# Side-chain recognition between a nanobody and a Spo0A C-terminal domain protein

The target is a sporulation initiation factor Spo0A C-terminal domain-containing protein from Evtepia sp.

Target sequence: MGDRAEQMLRQWGVPPNYVGYAYLLDAADLFRQGVAPSPQLFETIAQRHGKRGFQVRKGMANVAKYLRTTAMGQAWRREQGRLLSHWDVIFLLWGAVGKGQP

Starting nanobody, numbered sequentially along the chain: QVQLVESVGGLVQPGDSLRLSCAASGPGLSRYSMAWFRQVPGKEREFVSHIAWFGVTLYADSVEGRFTISRDSAKRTVYLQMNTLAPEDTAAYYCAALGPRRYGMLDPDEYDSWGQGTLVTVSS

In silico complex, binder last:
């Protein structure tokens, strides 16, 4: 059900104990339901966890920060000329599970 | 700008394997993600598999575990290894390239370049 999103996170090597791991899987669930990426995403996910939106955003940003140290993040910096952000991670997941649905 | 040419497909029996290749050329190829789509007459193009320029692979549920996408940067070639083929895999298979600013990996309308397509027929 969330296997494509989890495949991506595993292939990227994101440690499952990062709180942002669970937040990104929640985002993928929303994307499969037709929700598009927007700042509202953070508050929507936060409700599931008893958190505030900025905590969810920070959790995802910590995943992106971790990914910058990996081969993926280094390739990103080389090919895109900028650091991988949490928005890049969010849009990549959306493209894998949600984008392209009418 | 990117040009794609698929290998010749084939006629095979159920349970057989077949390997498709896609030769790619053009400027900036290392920044492109690659994918395979397939199409049965009268239906829309269906996502099969994707390999991102940063190495991540994705598969349609219907082919996961049976098909493998890979990429040889030195030969500028993308492959689709198709195992355990069944009649429902019969389709025209297309190689496609997705630009670095596109995120719609499953959406054929997001892809910049397409091969000519190659027919794979699995008879029963």
């Amino acid at each position: 059900m969330g296997d494509r999103a989890e495949q991506m996170l595993r292939q990227w090597g994101v440690p499952p104990n990062y709180v942002g791991y669970a937040y990104l899987l929640d985002a993928a669930d929303l994307f499969r339901q037709g929700v598009a990426p927007s700042p509202q995403l953070f508050e929507t996910i936060a409700q599931r966890h008893g958190k505030r939106g900025f905590q969810v955003r920070k959790g995802m940003a910590n995943v992106a920060k971790y990914l910058r140290t990996t081969a993926m993040g280094q390739a990103w910096r080389r090919e895109q000329g900028r650091l991988l952000s949490h928005w890049d991670v969010i849009f990549l997941l959306w493209g894998a599970v949600g984008k392209g649905q009418p | 700008q990117v040009q794609l040419v698929e290998s010749v497909g084939g006629l095979v029996q159920p349970g057989d394997s077949l390997r498709l290749s896609c030769a790619a050329s053009g400027p900036g190829l290392s920044r492109y993600s690659m994918a395979w789509f397939r199409q049965v007459p009268g239906k829309e193009r269906e996502f099969v598999s994707h390999i991102a320029w940063f190495g991540v692979t994705l598969y349609a549920d219907s082919v996961e575990g049976r098909f493998t996408i890979s990429r040889d940067s030195a030969k500028r070639t993308v492959y689709l290894q198709m195992n355990t083929l069944a009649p429902e895999d019969t389709a025209a298979y297309y190689c496609a390239a997705l630009g670095p600013r596109r995120y719609g990996m499953l959406d054929p309308d997001e892809y910049d370049s397409w091969g000519q397509g190659t027919l794979v027929t699995v008879s029963s």

All structures and binding outcomes described here are computed, and none comes from an experiment.

## 1. R31T/L106E

In the starting binder, Arg31 of CDR1 lies against the target's Glu79, and Leu106 of CDR3 against its Ala96. Compared with that design, the R31T/L106E variant appears to have much lower predicted affinity. No reliable binding pose emerges. Removing a positive charge near a glutamate could be costly, as could placing a carboxylate against alanine, but the two effects cannot be separated.

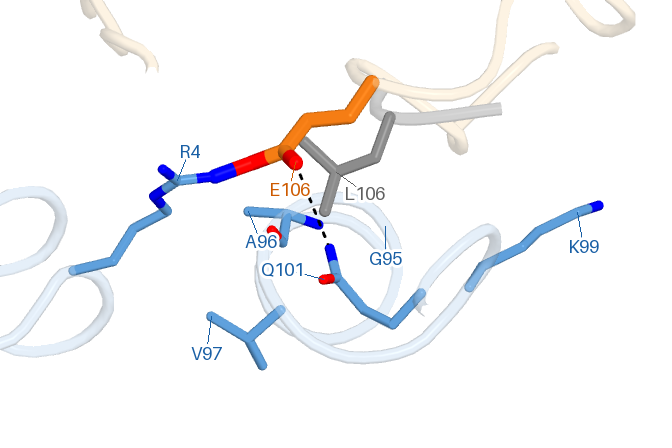
L106E is shown near target Gly95, Ala96 and Lys99, with the old side chain gray, the new one orange and the target's residues blue. Here and below, any dashes link polar atoms that lie close in one sampled model; the discussion ignores those that don't recur across predictions.

## 2. Y103R

The binder's Tyr103, in CDR3, hydrogen-bonds to the target's Asp88 and rests on its Phe91 and Leu92. With Y103R, predicted affinity worsens sharply, and the binder cannot be placed with confidence. Arginine might in principle pair with Asp88, but a flexible, charged chain is probably a poor substitute for a ring on the neighboring nonpolar surface.

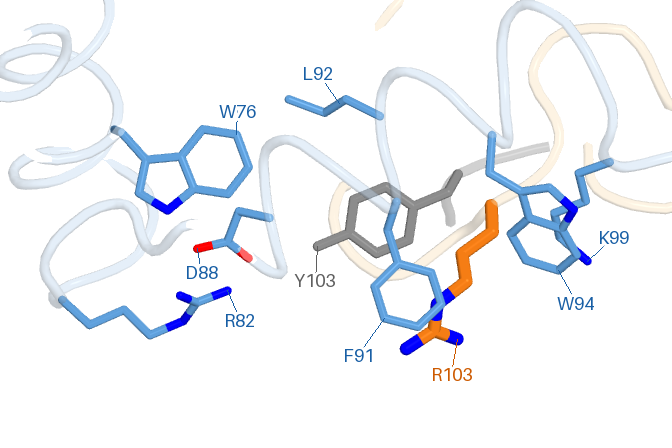
Y103R is laid onto the earlier design's pose, beside target Asp88, Phe91 and Leu92.

## 3. W53I

Trp53, in the binder's CDR2, covers Ala75, Trp76, Glu79 and Gln80 on a target helix. Changing it to isoleucine makes the modelled hold on the target far looser. The arrangement of the complex becomes uncertain. Isoleucine is hydrophobic but short and branched, which suggests that this patch needs the broad, flat face of a ring.

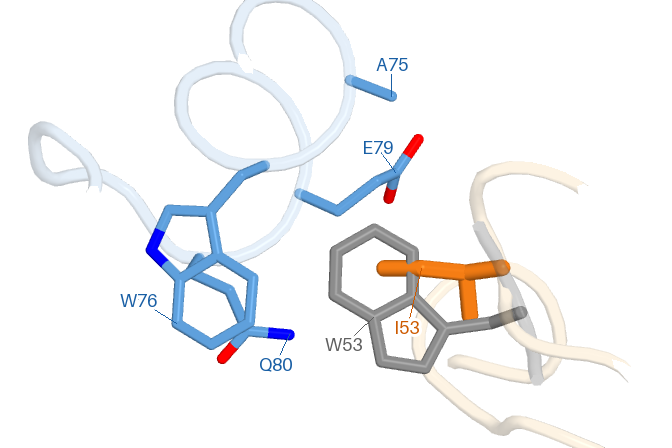
W53I is shown with target Ala75, Trp76, Glu79 and Gln80.

## 4. Y103H/L106W

These mutations replace the binder's Tyr103, which touches target Asp88, Phe91 and Leu92, and its Leu106, which touches target Ala96. Against the current lead, still the starting design, the predicted outcome is a large loss. There is no dependable pose to inspect. Histidine may be too short to stand in for tyrosine, or tryptophan too bulky beside Ala96; neither is tested alone.

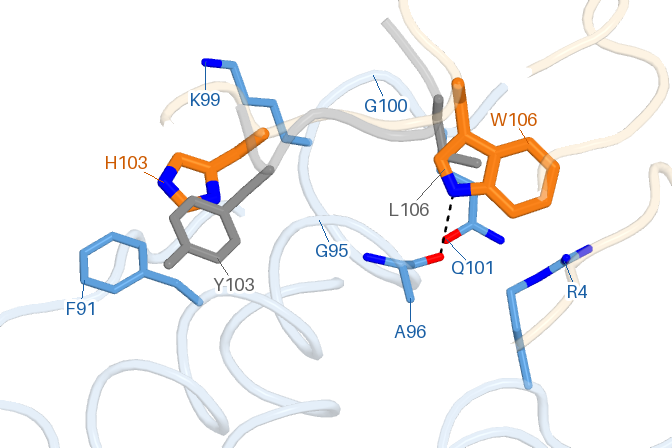
Y103H/L106W is shown near target Phe91, Gly95, Ala96 and Lys99.

## 5. Y103Q

Glutamine takes the place of the binder's Tyr103, which links the target's Asp88 with its Phe91 and Leu92. The variant's computed affinity is far below that of the current lead, and its pose is unresolved. An amide can donate a hydrogen bond, so that ability alone seems insufficient without the reach and surface of the ring.

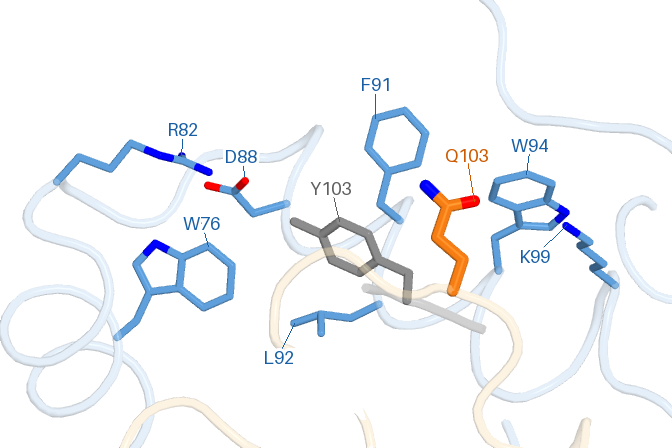
Y103Q is shown with target Asp88, Phe91 and Leu92.

## 6. F54W/V56F

In the binder's CDR2, Phe54 contacts target Met72, Trp76 and Leu92, while Val56 contacts target Met8, Gln11 and Trp12. With F54W/V56F, predicted affinity improves, and the variant becomes the current lead.

Both new side chains keep their predecessors' partners, although the binder's Leu58 loses touch with target Ala96. Larger rings plausibly fill this mostly hydrophobic surface between helices more completely. The gain belongs to the pair, since neither mutation is made separately.

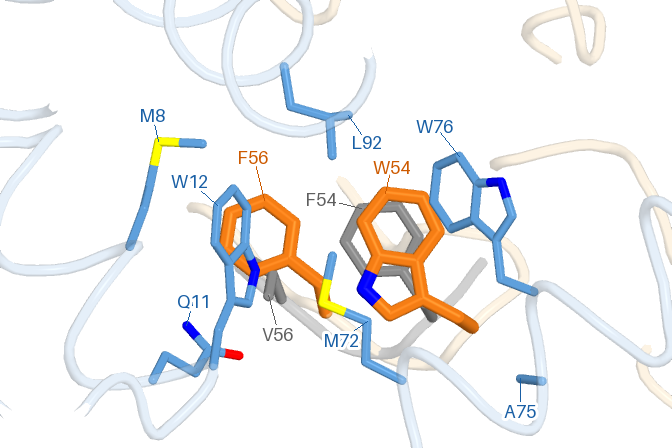
F54W/V56F is shown among target Met8, Gln11, Trp12, Met72, Trp76 and Leu92.

## 7. L58F

In the current lead, Leu58 of CDR2 leans on the target's Arg4. Substituting phenylalanine loosens the predicted hold considerably. The ring still meets Arg4, and the binder's framework residue Asp61 even gains a salt bridge to that arginine. These contacts do not explain the loss.

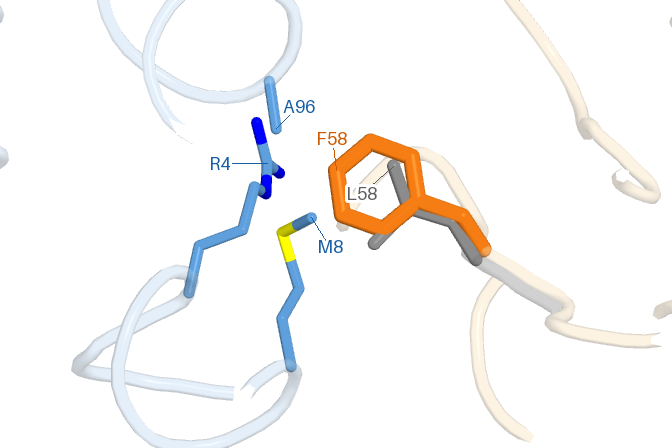
L58F is shown beside target Arg4, Met8 and Ala96.

## 8. L58Y

The binder's Leu58, next to target Arg4, now becomes tyrosine. Relative to the current lead, the computed binding outcome is a loss. Tyr58 both contacts Arg4 and hydrogen-bonds to it, but the binder's Met105 leaves target Leu92. A rigid ring may fit this position less well than leucine, with a cost that the added hydrogen bond does not repay.

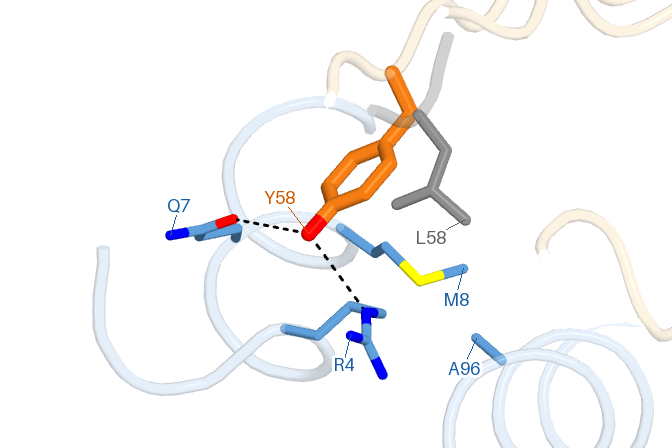
L58Y is shown with target Arg4, Gln7, Met8 and Ala96.

## 9. G104R

Gly104, in the binder's CDR3, only grazes the target's Gly95 and Lys99. The G104R variant appears to have higher predicted affinity than the current lead and replaces it, retaining F54W/V56F.

Arg104 lies against target Trp94, and a salt bridge forms between binder Asp61 and target Arg4. Arginine's long chain and flat, cationic end suit an indole ring, so the likely benefit is the use of surface that glycine cannot reach. The salt bridge is a less persuasive explanation, because it also appears in variant 7.

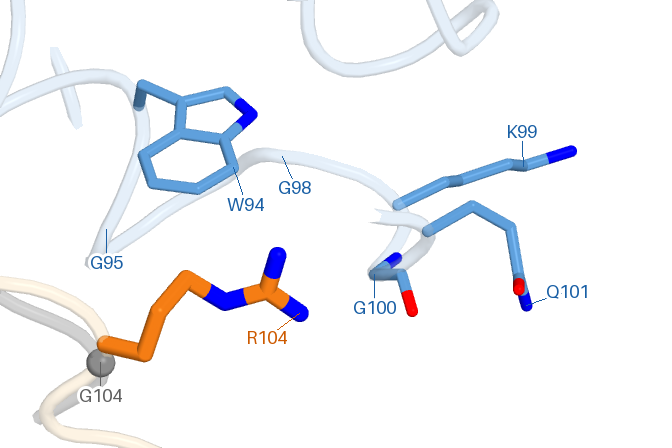
G104R is shown near target Trp94, Gly95 and Lys99.

## 10. Y103R

Y103R is now made beside the binder's new Arg104, replacing the tyrosine that contacts target Asp88, Phe91 and Leu92. Predicted affinity worsens greatly. This time a pose is available: Arg103 touches Phe91 but neither bonds to Asp88 nor reaches Leu92, and the binder's Met105 also loses Leu92. Arginine seems unable to reproduce either the polar or the nonpolar role of tyrosine in full.

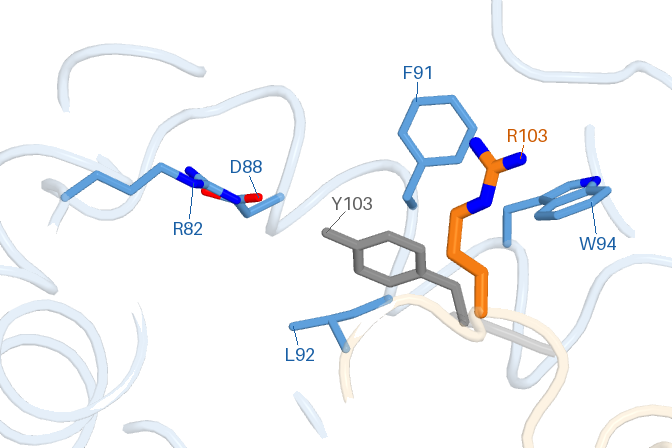
Y103R is shown with target Arg82, Asp88, Phe91, Leu92 and Trp94.

## 11. W53F

The binder's Trp53, lying across target Ala75, Trp76, Glu79 and Gln80, is changed to phenylalanine. The modelled hold becomes tighter, and W53F joins F54W/V56F/G104R in the current lead.

Phe53 keeps the same partners. Elsewhere, binder Trp54 gains contact with target Trp12, while binder Tyr103 reaches target Trp76 and hydrogen-bonds to target Arg82. The smaller ring may let its neighbors settle more closely while preserving the aromatic face that isoleucine lacks in variant 3.

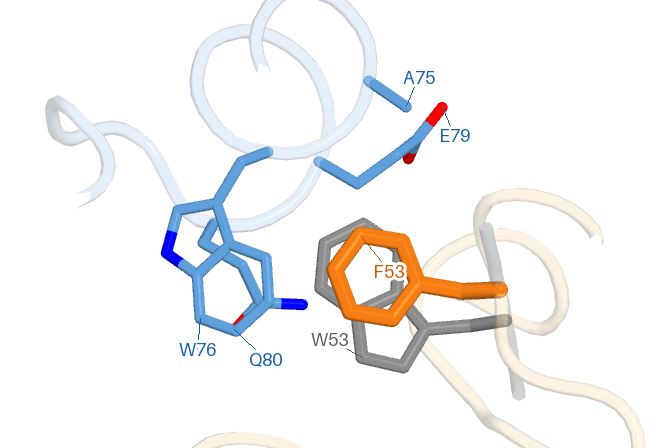
W53F is shown against target Ala75, Trp76, Glu79 and Gln80.

## 12. Y103I

The binder's Tyr103 now contacts target Trp76, Asp88, Phe91 and Leu92, with hydrogen bonds to Arg82 and Asp88. For Y103I, the predicted outcome against the current lead is a heavy loss. Ile103 touches Phe91 and Trp94 of the target but gives up tyrosine's other partners. A short, branched hydrocarbon probably cannot span this site, and it has no group to make the hydrogen bonds.

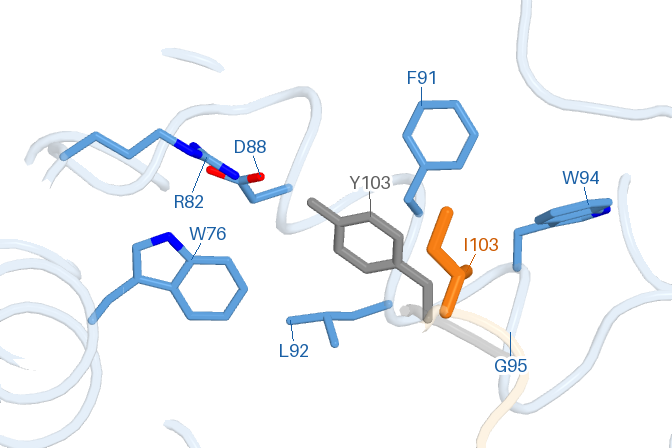
Y103I is shown among target Trp76, Arg82, Asp88, Phe91, Leu92 and Trp94.

## 13. L106P

Proline replaces the binder's Leu106, which rests on target Ala96. The variant's expected affinity is much lower than that of the current lead, and no trustworthy pose is found. Proline has less reach than leucine, restricts the backbone and lacks an amide hydrogen. It may therefore distort the stretch of CDR3 that presents residues 103 to 105.

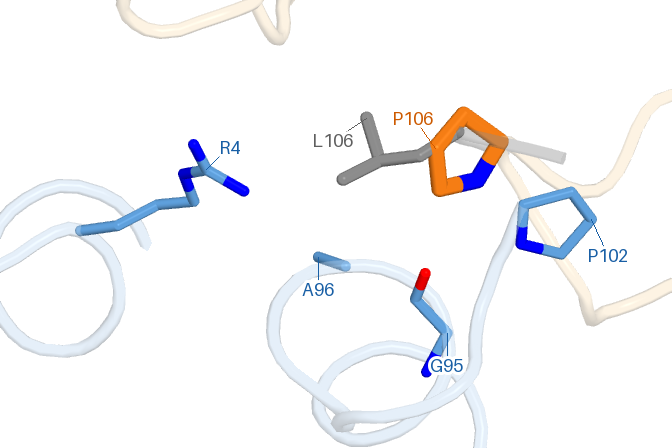
L106P is shown near target Arg4, Gly95, Ala96 and Pro102.

## 14. Y103M

Methionine replaces the binder's Tyr103, which bonds to target Arg82 and Asp88 and nestles against Trp76, Phe91 and Leu92. Computed affinity worsens steeply.

Met103 preserves the contacts with those hydrophobic residues but makes neither hydrogen bond. Binder Leu106 gains contact with target Gln101, while binder Tyr59 loses its backbone hydrogen bond to target Arg4. Nonpolar packing alone thus seems inadequate at position 103, although the distant change may also contribute.

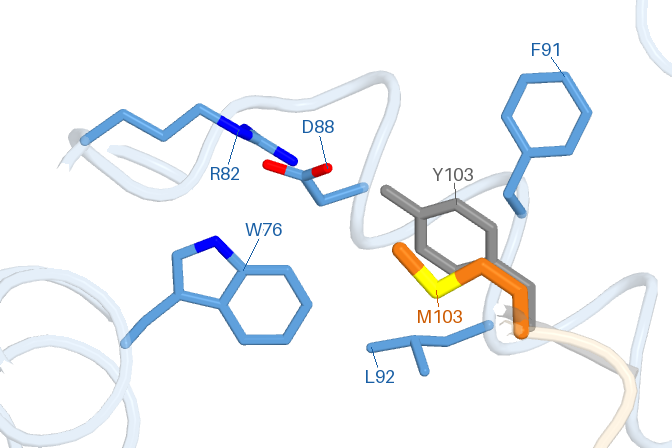
Y103M is shown with target Trp76, Arg82, Asp88, Phe91 and Leu92.

## 15. L58F

The binder's Leu58 still touches target Arg4, and L58F is now made in a lead that includes W53F and G104R. The predicted hold is looser. Phe58 reaches target Met8 and Ala96 as well as Arg4, but binder Met105 loses target Leu92, as it does with L58Y. A ring here may disturb packing nearby, though this particular loss of contact is not seen in variant 7 and cannot be the whole explanation.

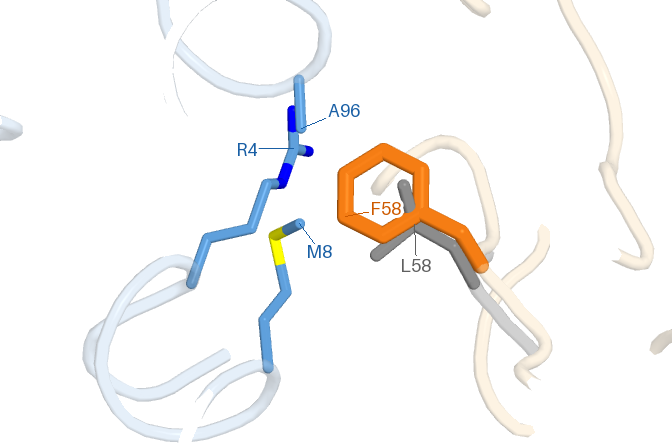
L58F is shown with target Arg4, Met8 and Ala96.

## 16. L106F

The binder's Leu106, in contact with target Ala96, becomes phenylalanine. Compared with the current lead, the modelled binding outcome is a loss. Phe106 keeps Ala96 and extends to target Arg4, while binder Met105 again parts from target Leu92. The extra bulk may shift CDR3, trading a well-matched hydrophobic contact for a less useful one.

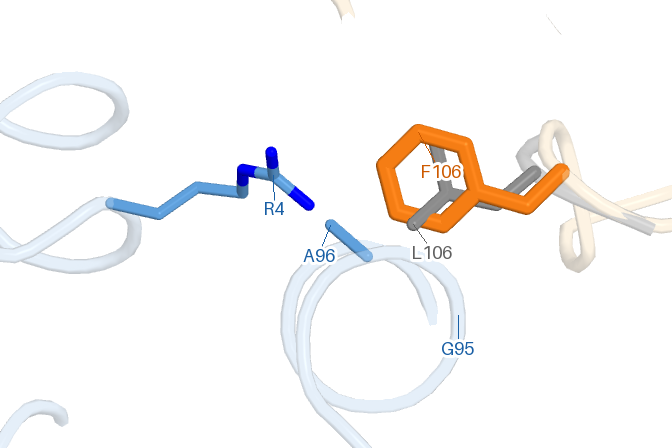
L106F is shown beside target Arg4, Gly95 and Ala96.

## The resulting design

The best design overall is variant 11, which carries W53F/F54W/V56F/G104R. Its predicted binding is far better than that of the starting nanobody, and its interface is modelled with confidence.

Final sequence: QVQLVESVGGLVQPGDSLRLSCAASGPGLSRYSMAWFRQVPGKEREFVSHIAFWGFTLYADSVEGRFTISRDSAKRTVYLQMNTLAPEDTAAYYCAALGPRRYRMLDPDEYDSWGQGTLVTVSS

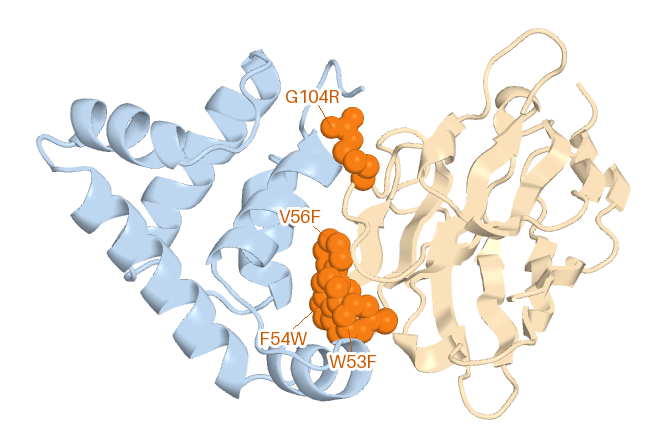
The whole final complex is shown with the target pale blue, the binder pale orange and the side chains that differ from the start as orange spheres.

## What the target wants from a binder

The predictions favor aromatic CDR2 side chains on the target's helices, each of a suitable size. Phenylalanine at binder position 53 covers target Ala75, Trp76, Glu79 and Gln80, doing better than tryptophan, whereas isoleucine does far worse. Binder Trp54 and Phe56, supported only as a pair, cover target Met8, Gln11, Trp12, Met72, Trp76 and Leu92.

In CDR3, the predictions most strongly favor keeping Tyr103. Its ring meets target Trp76, Phe91 and Leu92, while it hydrogen-bonds to Arg82 and Asp88. Arginine, glutamine, isoleucine and methionine each fall far short, apparently because none serves both roles as well. Next to it, binder Arg104 is preferred to glycine and engages target Trp94.

Polar contacts surround this core in the final model: binder Ser30 bonds to target Glu79, binder Thr57 to target Gln11, and binder Tyr59 and Asp61 to target Arg4. These positions are not varied, so their importance is untested, as is the possible repulsion between binder Arg101 and target Arg82.

At binder positions 58 and 106, the predictions favor leucine. They argue against phenylalanine or tyrosine at 58 and against phenylalanine or proline at 106. Rings at these positions can add contacts and still lower predicted affinity, often while binder Met105 loses its contact with target Leu92.